The target was a beta-lactamase from Cyanophyceae, possibly a single domain of the protein. Its binding site comprised the N-terminal segment, a helical surface bearing aromatic and charged side chains, and part of a nearby strand.

Target sequence: MLTYPLESLPDFQRMLTEAGVPPGSVNYHSPKYKAQVSRSLRAWVADYYAFFEENRKPEYGNFVTFSARTPEEITAGKLPGLRYGFSGIDKGGVAKEQQLGHVAFDGTKLYVIATAFDPTAETTKFESVESLRRFEPYLLKIVSGLRLPVAKK

The starting design was a 93-residue minibinder: SKYKRMTIEQLKIFLDSLAEKAEELGEGEEVKFRNLIELEGVKDADDQQEAMDAIEDFLEDLMKEFEIMPLVEMSDIGDDKVRLRLALKIRRL

The two are predicted to dock like this:
Amino acid sequence: MLTYPLESLPDFQRMLTEAGVPPGSVNYHSPKYKAQVSRSLRAWVADYYAFFEENRKPEYGNFVTFSARTPEEITAGKLPGLRYGFSGIDKGGVAKEQQLGHVAFDGTKLYVIATAFDPTAETTKFESVESLRRFEPYLLKIVSGLRLPVAKK
Amino acid sequence: SKYKRMTIEQLKIFLDSLAEKAEELGEGEEVKFRNLIELEGVKDADDQQEAMDAIEDFLEDLMKEFEIMPLVEMSDIGDDKVRLRLALKIRRL
């Protein structure tokens, strides 16, 4: 799990402002800002997808397609968050690479939990999108049980 | 093939070299790295944890002065080897 202080994320600060979240302090417990925080997280995920699609393109060539999922609203511990992910899928529908991520914001820190699934690994293999989808409820249960700090600023 | 082969100790030196390149950035400048690495001599879970700790320490230190967007994939591929894909976008704050 990576934890980013908001002061280290000028792009995400701009995304918050553009979504209508006041600069400075955010009460993430307030339902007033839930939709705006969700829009900011979606913008962050979109930027993440753009970077990694560009990064993977030389490896994928014409034979593997970058396939990004539409982010889904989740709860990470008590924080509103998003589940997102991408796959590299070959022409036969075989996943050559899969990533699943969970991102949440507590008002002062961005929490990112990313899990990569490599089908060439000797351990947990997900060679299809469907096999990973069957595992996803177990990951979500772990993420929703996290005890993340509650920021009150 | 296209993977750089190295030990964990060589990985730590390599991560230091990436940090040095990041330090050369001026305000608002950014750099993108794509590194495909095959770690050798990774015999057990303690070795895997040592490699992970080195990467995490490197990222945490960078976050003090830089905005980063990392993707780190580490896979056990057998024969005391680990495949590591380290992608980074780094911008000076």

All structures were modelled, and each gain, loss or retention of binding was assessed by computation rather than measured. Each mutant was built on and compared with the reference, the best design up to that point. Mutations always refer to the binder.

## Mutant 1: L93F

L93, the binder's terminal loop residue, rested against target S8 and P10. With phenylalanine there, predicted binding was essentially unchanged, and the starting design remained the reference. The ring met the same residues, suggesting that this peripheral site accepted either hydrophobic shape.

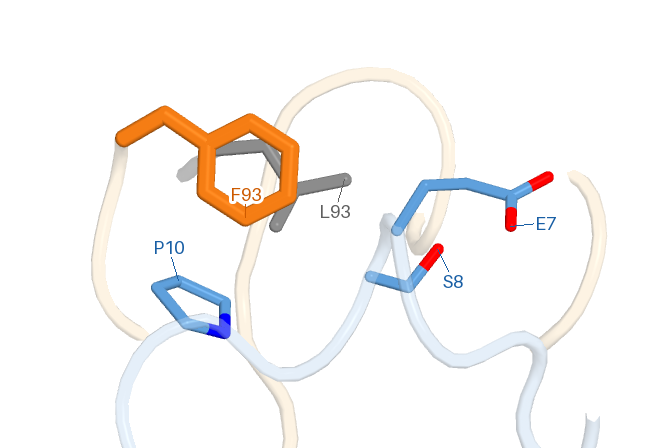
L93F beside target E7, S8 and P10, with the old side chain in gray, the new one in orange and target residues in blue. These views use one predicted model apiece and draw its polar contacts as dashes; the text goes by what most predictions agree on, which may be fewer bonds.

## Mutant 2: R83Q

R83, in the binder's fourth strand, formed a salt bridge with target D118 and a hydrogen bond with target T120. Glutamine made predicted binding much weaker and was discarded. It found no lasting partner, and other contacts disappeared, including the backbone hydrogen bond between binder D76 and target E122. In this background, arginine's reach and charge probably secured that end of the interface.

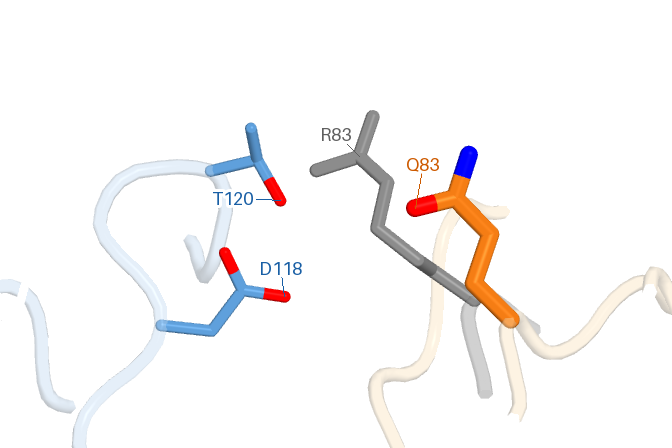
R83Q with target D118 and T120.

## Mutant 3: R91F

Further along the same strand, R91 paired with the carboxylate of target D11. Predicted binding was far weaker for the phenylalanine mutant, which was rejected. The complex could not be modelled reliably, so its contacts were unknown, but an uncharged ring would plausibly be a poor neighbour for aspartate.

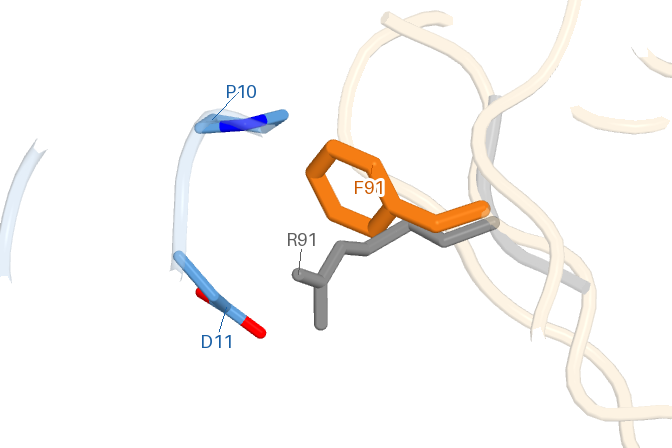
R91F with target P10 and D11.

## Mutant 4: M69V/A87I

M69, in the third strand, lay against target D47, Y48 and F51, while A87, in the fourth, met target F51 and F52. The double mutant was predicted to bind much more weakly and was dropped. No dependable binding arrangement emerged. Valine shortened one side chain and isoleucine enlarged the other, and either could have spoiled the fit against the aromatic surface.

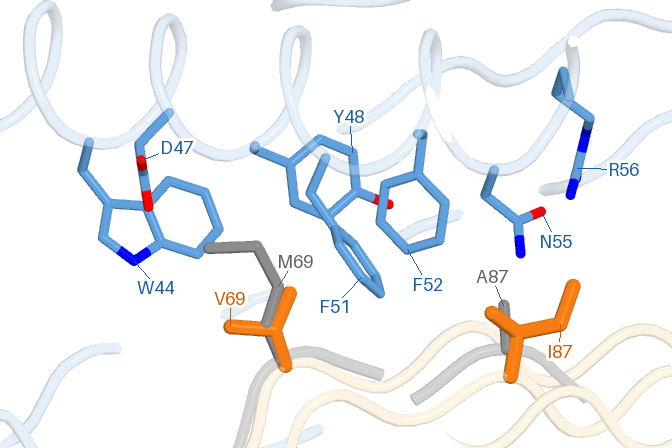
M69V/A87I with target W44, D47, Y48, F51, F52, N55 and R56.

## Mutant 5: K32N

K32, in the second strand, leaned against target F51 and formed a salt bridge with target E54. Asparagine left predicted binding far weaker, so lysine stayed. The new residue only grazed target F51 and lost the ion pair. Lysine probably suited the position because it offered both a hydrocarbon stem for the ring and a charged tip for the glutamate.

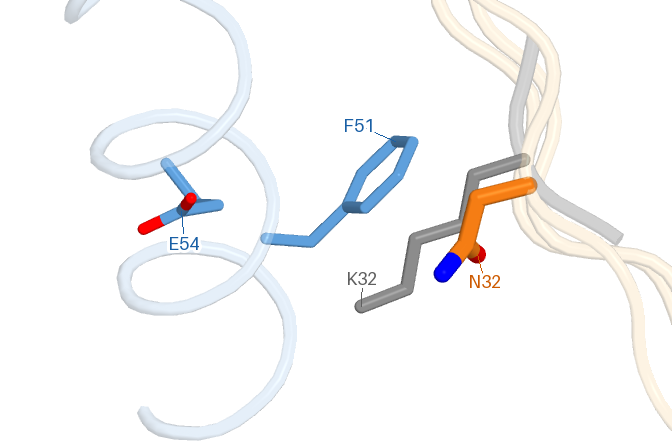
K32N with target F51 and E54.

## Mutant 6: L71I

L71, in the third strand, contacted target Y48, F52 and Q99. Its isomer isoleucine gave stronger predicted binding, and this mutant became the reference. I71 kept target Y48 and F52 and exchanged Q99 for F51 and N55. Branching at the beta carbon, which is favourable in strands, may have seated it better among the aromatic rings. The gain came despite losing the links from binder D76 to target E122 and from binder R85 to target E97.

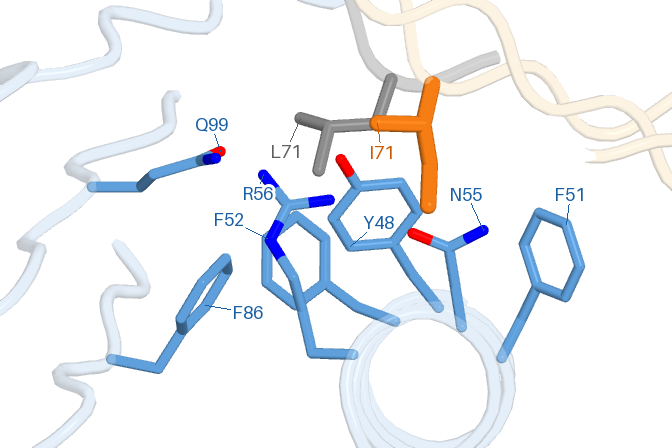
L71I with target Y48, F51, F52, N55, R56, F86 and Q99.

## Mutant 7: E67R/D76F

E67, in the third strand, lay along target L9, P10 and D11 and hydrogen-bonded to the D11 backbone, although its charge was close to that of the aspartate. D76, further along the strand, only brushed target A121 and E122. Together the mutations greatly weakened predicted binding, and neither was kept. R67 left its original site for a salt bridge with target D47, while F76 made no persistent contact. The new ion pair may have been a poor exchange for the lost backbone bond, though the two mutations could not be separated.

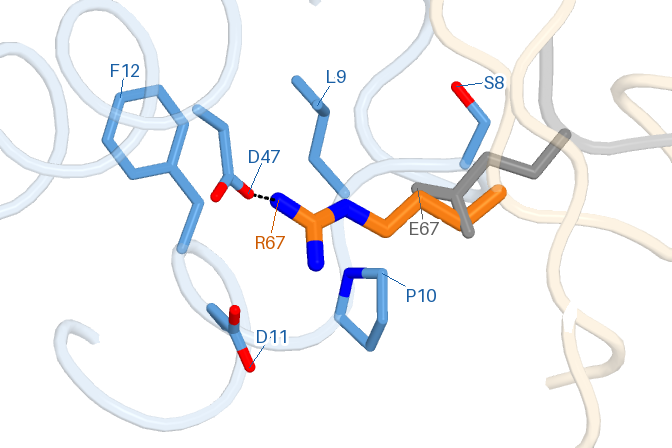
E67R with target S8, L9, P10, D11, F12 and D47.

## Mutant 8: P70K

P70, also in the third strand, sat against target Y4. Much weaker binding was predicted with lysine, and the reference stood. K70 made only glancing contact with target L2, Y4, Y48 and F51, and neighbouring binder I71 lost target Y48. A long, charged side chain was probably hard to accommodate in these largely nonpolar surroundings.

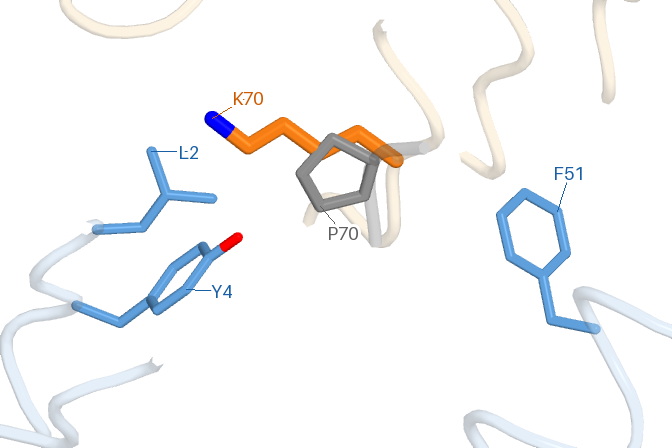
P70K with target L2, Y4 and F51.

## Mutant 9: A87F

In the current reference, A87 made only light contact with target F51 and N55. Enlarging it to phenylalanine produced far weaker predicted binding, so alanine was retained. The ring reached target N55, but binder I71 lost target Y48 and binder R34 lost its packing against target E59. The extra bulk may have pushed the surfaces apart, which would also fit the result for M69V/A87I.

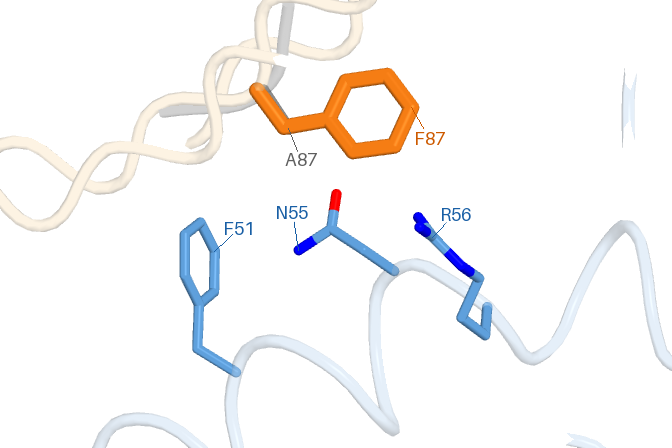
A87F with target F51, N55 and R56.

## Mutant 10: E67Y/I71L

E67 engaged target L9, P10 and D11, and I71 met target Y48, F51, F52 and N55. With tyrosine at the first position and leucine restored at the second, predicted binding was weaker, and the mutant was set aside. Y67 touched only target L9, while L71 shifted to target F52, N55, R56 and F86. Salt bridges gained by binder R85 and K89 did not compensate. Since leucine had already compared unfavourably with isoleucine, the decline could not be assigned to tyrosine alone.

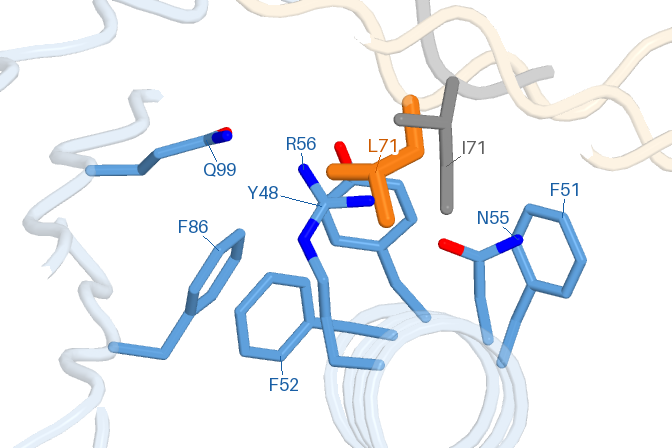
I71L with target Y48, F51, F52, N55, R56, F86 and Q99.

## Mutant 11: P70A

The proline resting against target Y4 was next changed to alanine. Predicted binding became stronger, and P70A joined L71I in the reference. A70 formed a backbone hydrogen bond with target Y4, although binder M63 lost one with target S8. Proline lacks the amide hydrogen that other residues can donate, so its removal probably freed the strand to bond with the target. Lysine had also supplied that hydrogen, which suggested that small size mattered too.

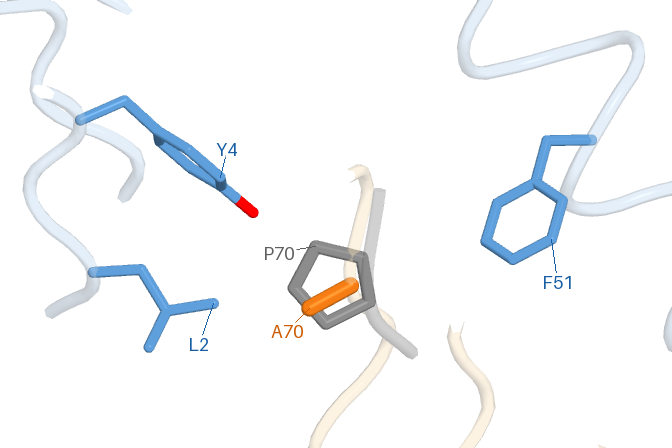
P70A with target L2, Y4 and F51.

## Mutant 12: M69I

M69 now spanned target W44, D47, Y48 and F51. Isoleucine weakened predicted binding and was not adopted. It retained target D47, Y48 and F51 but no longer reached W44, and binder I71 lost target Y48. Methionine's long, flexible chain seemed to fit between these rings better than a shorter, branched one, consistent with the earlier mutant containing valine.

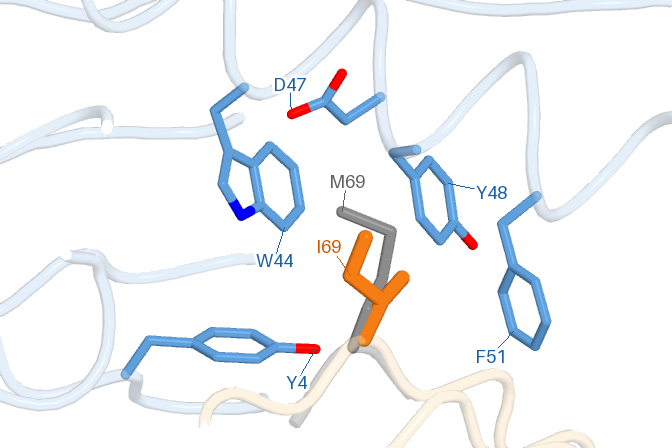
M69I with target Y4, W44, D47, Y48 and F51.

## Mutant 13: M63Q/E67Q

M63, in the binder's second helix, lay against target Y4, while E67 still held its negative charge near target D11. The double glutamine mutant showed stronger predicted binding and became the reference. Q63 kept target Y4, hydrogen-bonded to the backbone of target T3 and regained the backbone bond to target S8. Q67 preserved the glutamate's packing and backbone bond and added a further hydrogen bond to target D11. An amide has nearly the shape of a carboxylate but can donate to aspartate instead of repelling it. Both mutations plausibly helped, but neither was tested alone.

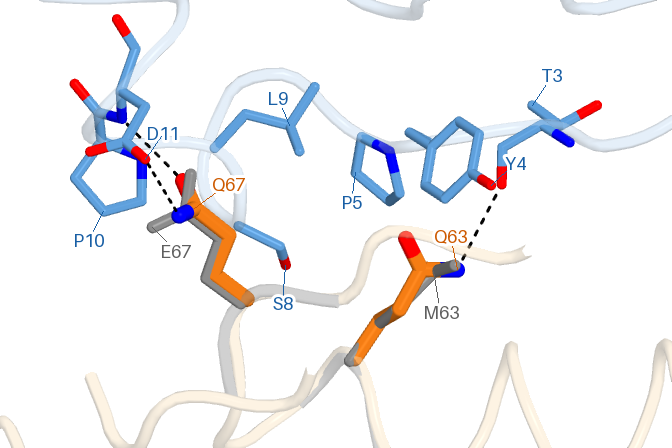
M63Q/E67Q with target T3, Y4, P5, S8, L9, P10 and D11.

## Mutant 14: A70L/K89F

A70 made its backbone bond with target Y4, and K89, in the fourth strand, lay against target F51. Making both more hydrophobic led to much weaker predicted binding, and the pair was discarded. L70 touched target L2 but lost the bond to Y4, while F89 still met target F51. Binder Q67 also lost target L9 and the D11 backbone. Crowding at position 70 would agree with the lysine result, although K89F may have contributed.

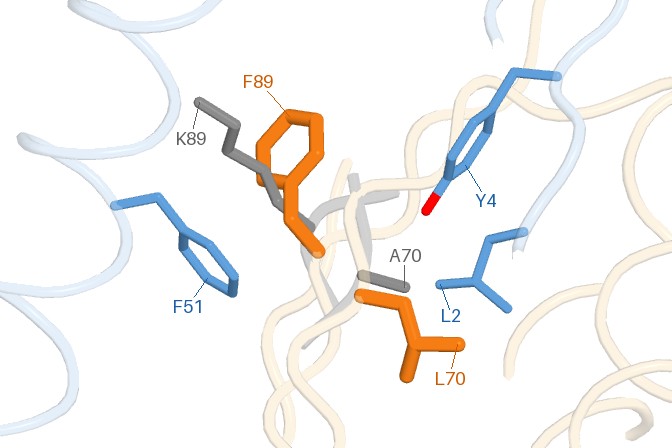
A70L/K89F with target L2, Y4 and F51.

## Mutant 15: R91K

R91 still formed its salt bridge with target D11. Lysine left predicted binding about the same, and the reference kept arginine. K91 made only marginal contact with the aspartate, so a close ion pair appeared dispensable here. Taken with R91F, this suggested that a flexible, positively charged residue nearby was enough.

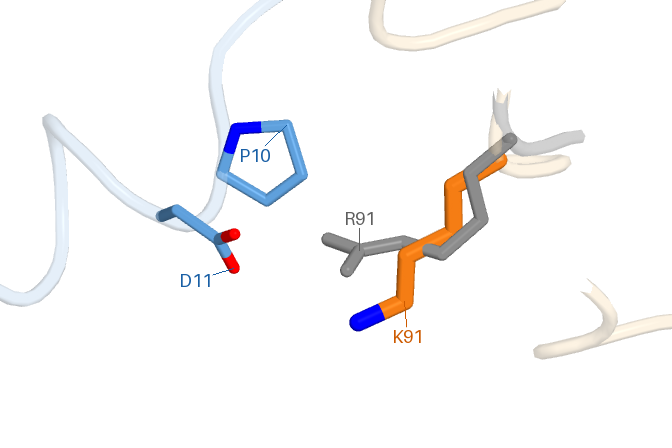
R91K with target P10 and D11.

## Mutant 16: Q67L

Q67 ran alongside target L9, P10 and D11, hydrogen-bonding with the last. Predicted binding was far weaker with leucine, which was rejected. L67 merely skimmed target Y4 and S8, and binder I71 lost target Y48, although binder A70 gained a backbone bond to it. Leucine's side chain cannot form hydrogen bonds, so removing the charge at position 67 was apparently useful only if a suitable polar group remained.

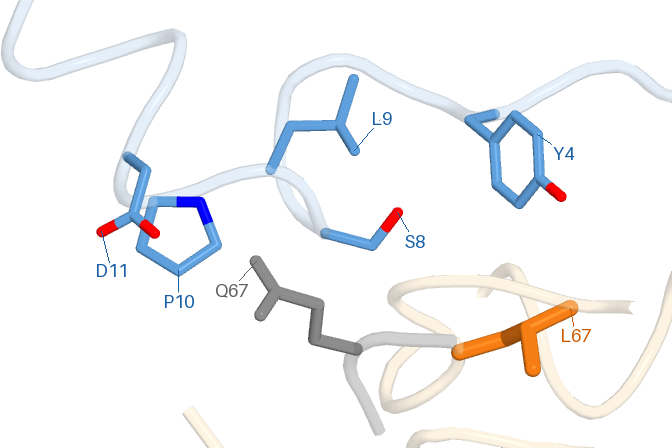
Q67L with target Y4, S8, L9, P10 and D11.

## Mutant 17: F66Y/R83H

F66, in the third strand, scarcely reached target S8, and R83 no longer had a stable partner on the target. The two mutations had no appreciable effect on predicted binding and were not carried forward. Y66 remained as marginal as phenylalanine, and H83 made no lasting contact. The contrast with R83Q probably arose because arginine had already disengaged in this reference.

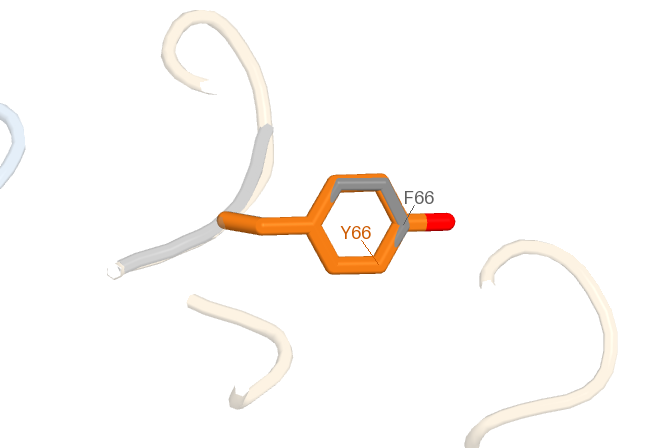
F66Y, with no target residue close enough to be drawn.

## The resulting design

The best design combined M63Q, E67Q, P70A and L71I. Its interface was modelled with confidence, and its predicted binding was much stronger than that of the starting design.

Final sequence: SKYKRMTIEQLKIFLDSLAEKAEELGEGEEVKFRNLIELEGVKDADDQQEAMDAIEDFLEDLQKEFQIMAIVEMSDIGDDKVRLRLALKIRRL

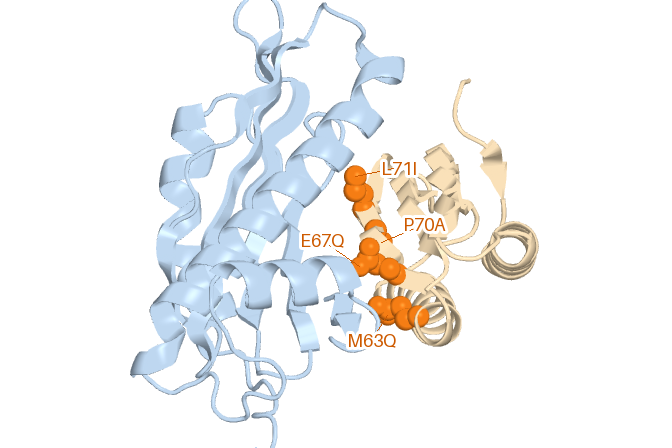
The final complex, with the target in pale blue, the binder in pale orange and side chains that differ from the start as orange spheres.

The predictions favoured an interface centred on the binder's third strand. Against the target's aromatic surface of W44, Y48, F51 and F52, they favoured a long, flexible methionine at binder position 69, isoleucine at 71 and a small residue at 87. Along the target's N-terminal segment, they favoured alanine at binder position 70, whose backbone could bond with target Y4, and glutamines at 63 and 67, which supplied hydrogen bonds without charge. Around this core, the preferred residues were lysine at binder position 32, facing target E54, and either arginine or lysine at 91, near target D11.

Predicted binding suffered in designs with large side chains at binder positions 70 or 87, beta-branched ones at 69, a short neutral one at 32, an aromatic ring at 91, or a residue at 67 that abandoned the target D11 backbone. Binder positions 66 and 93 tolerated the conservative changes tried, and arginine at 83 appeared to matter only while it engaged target D118 and T120.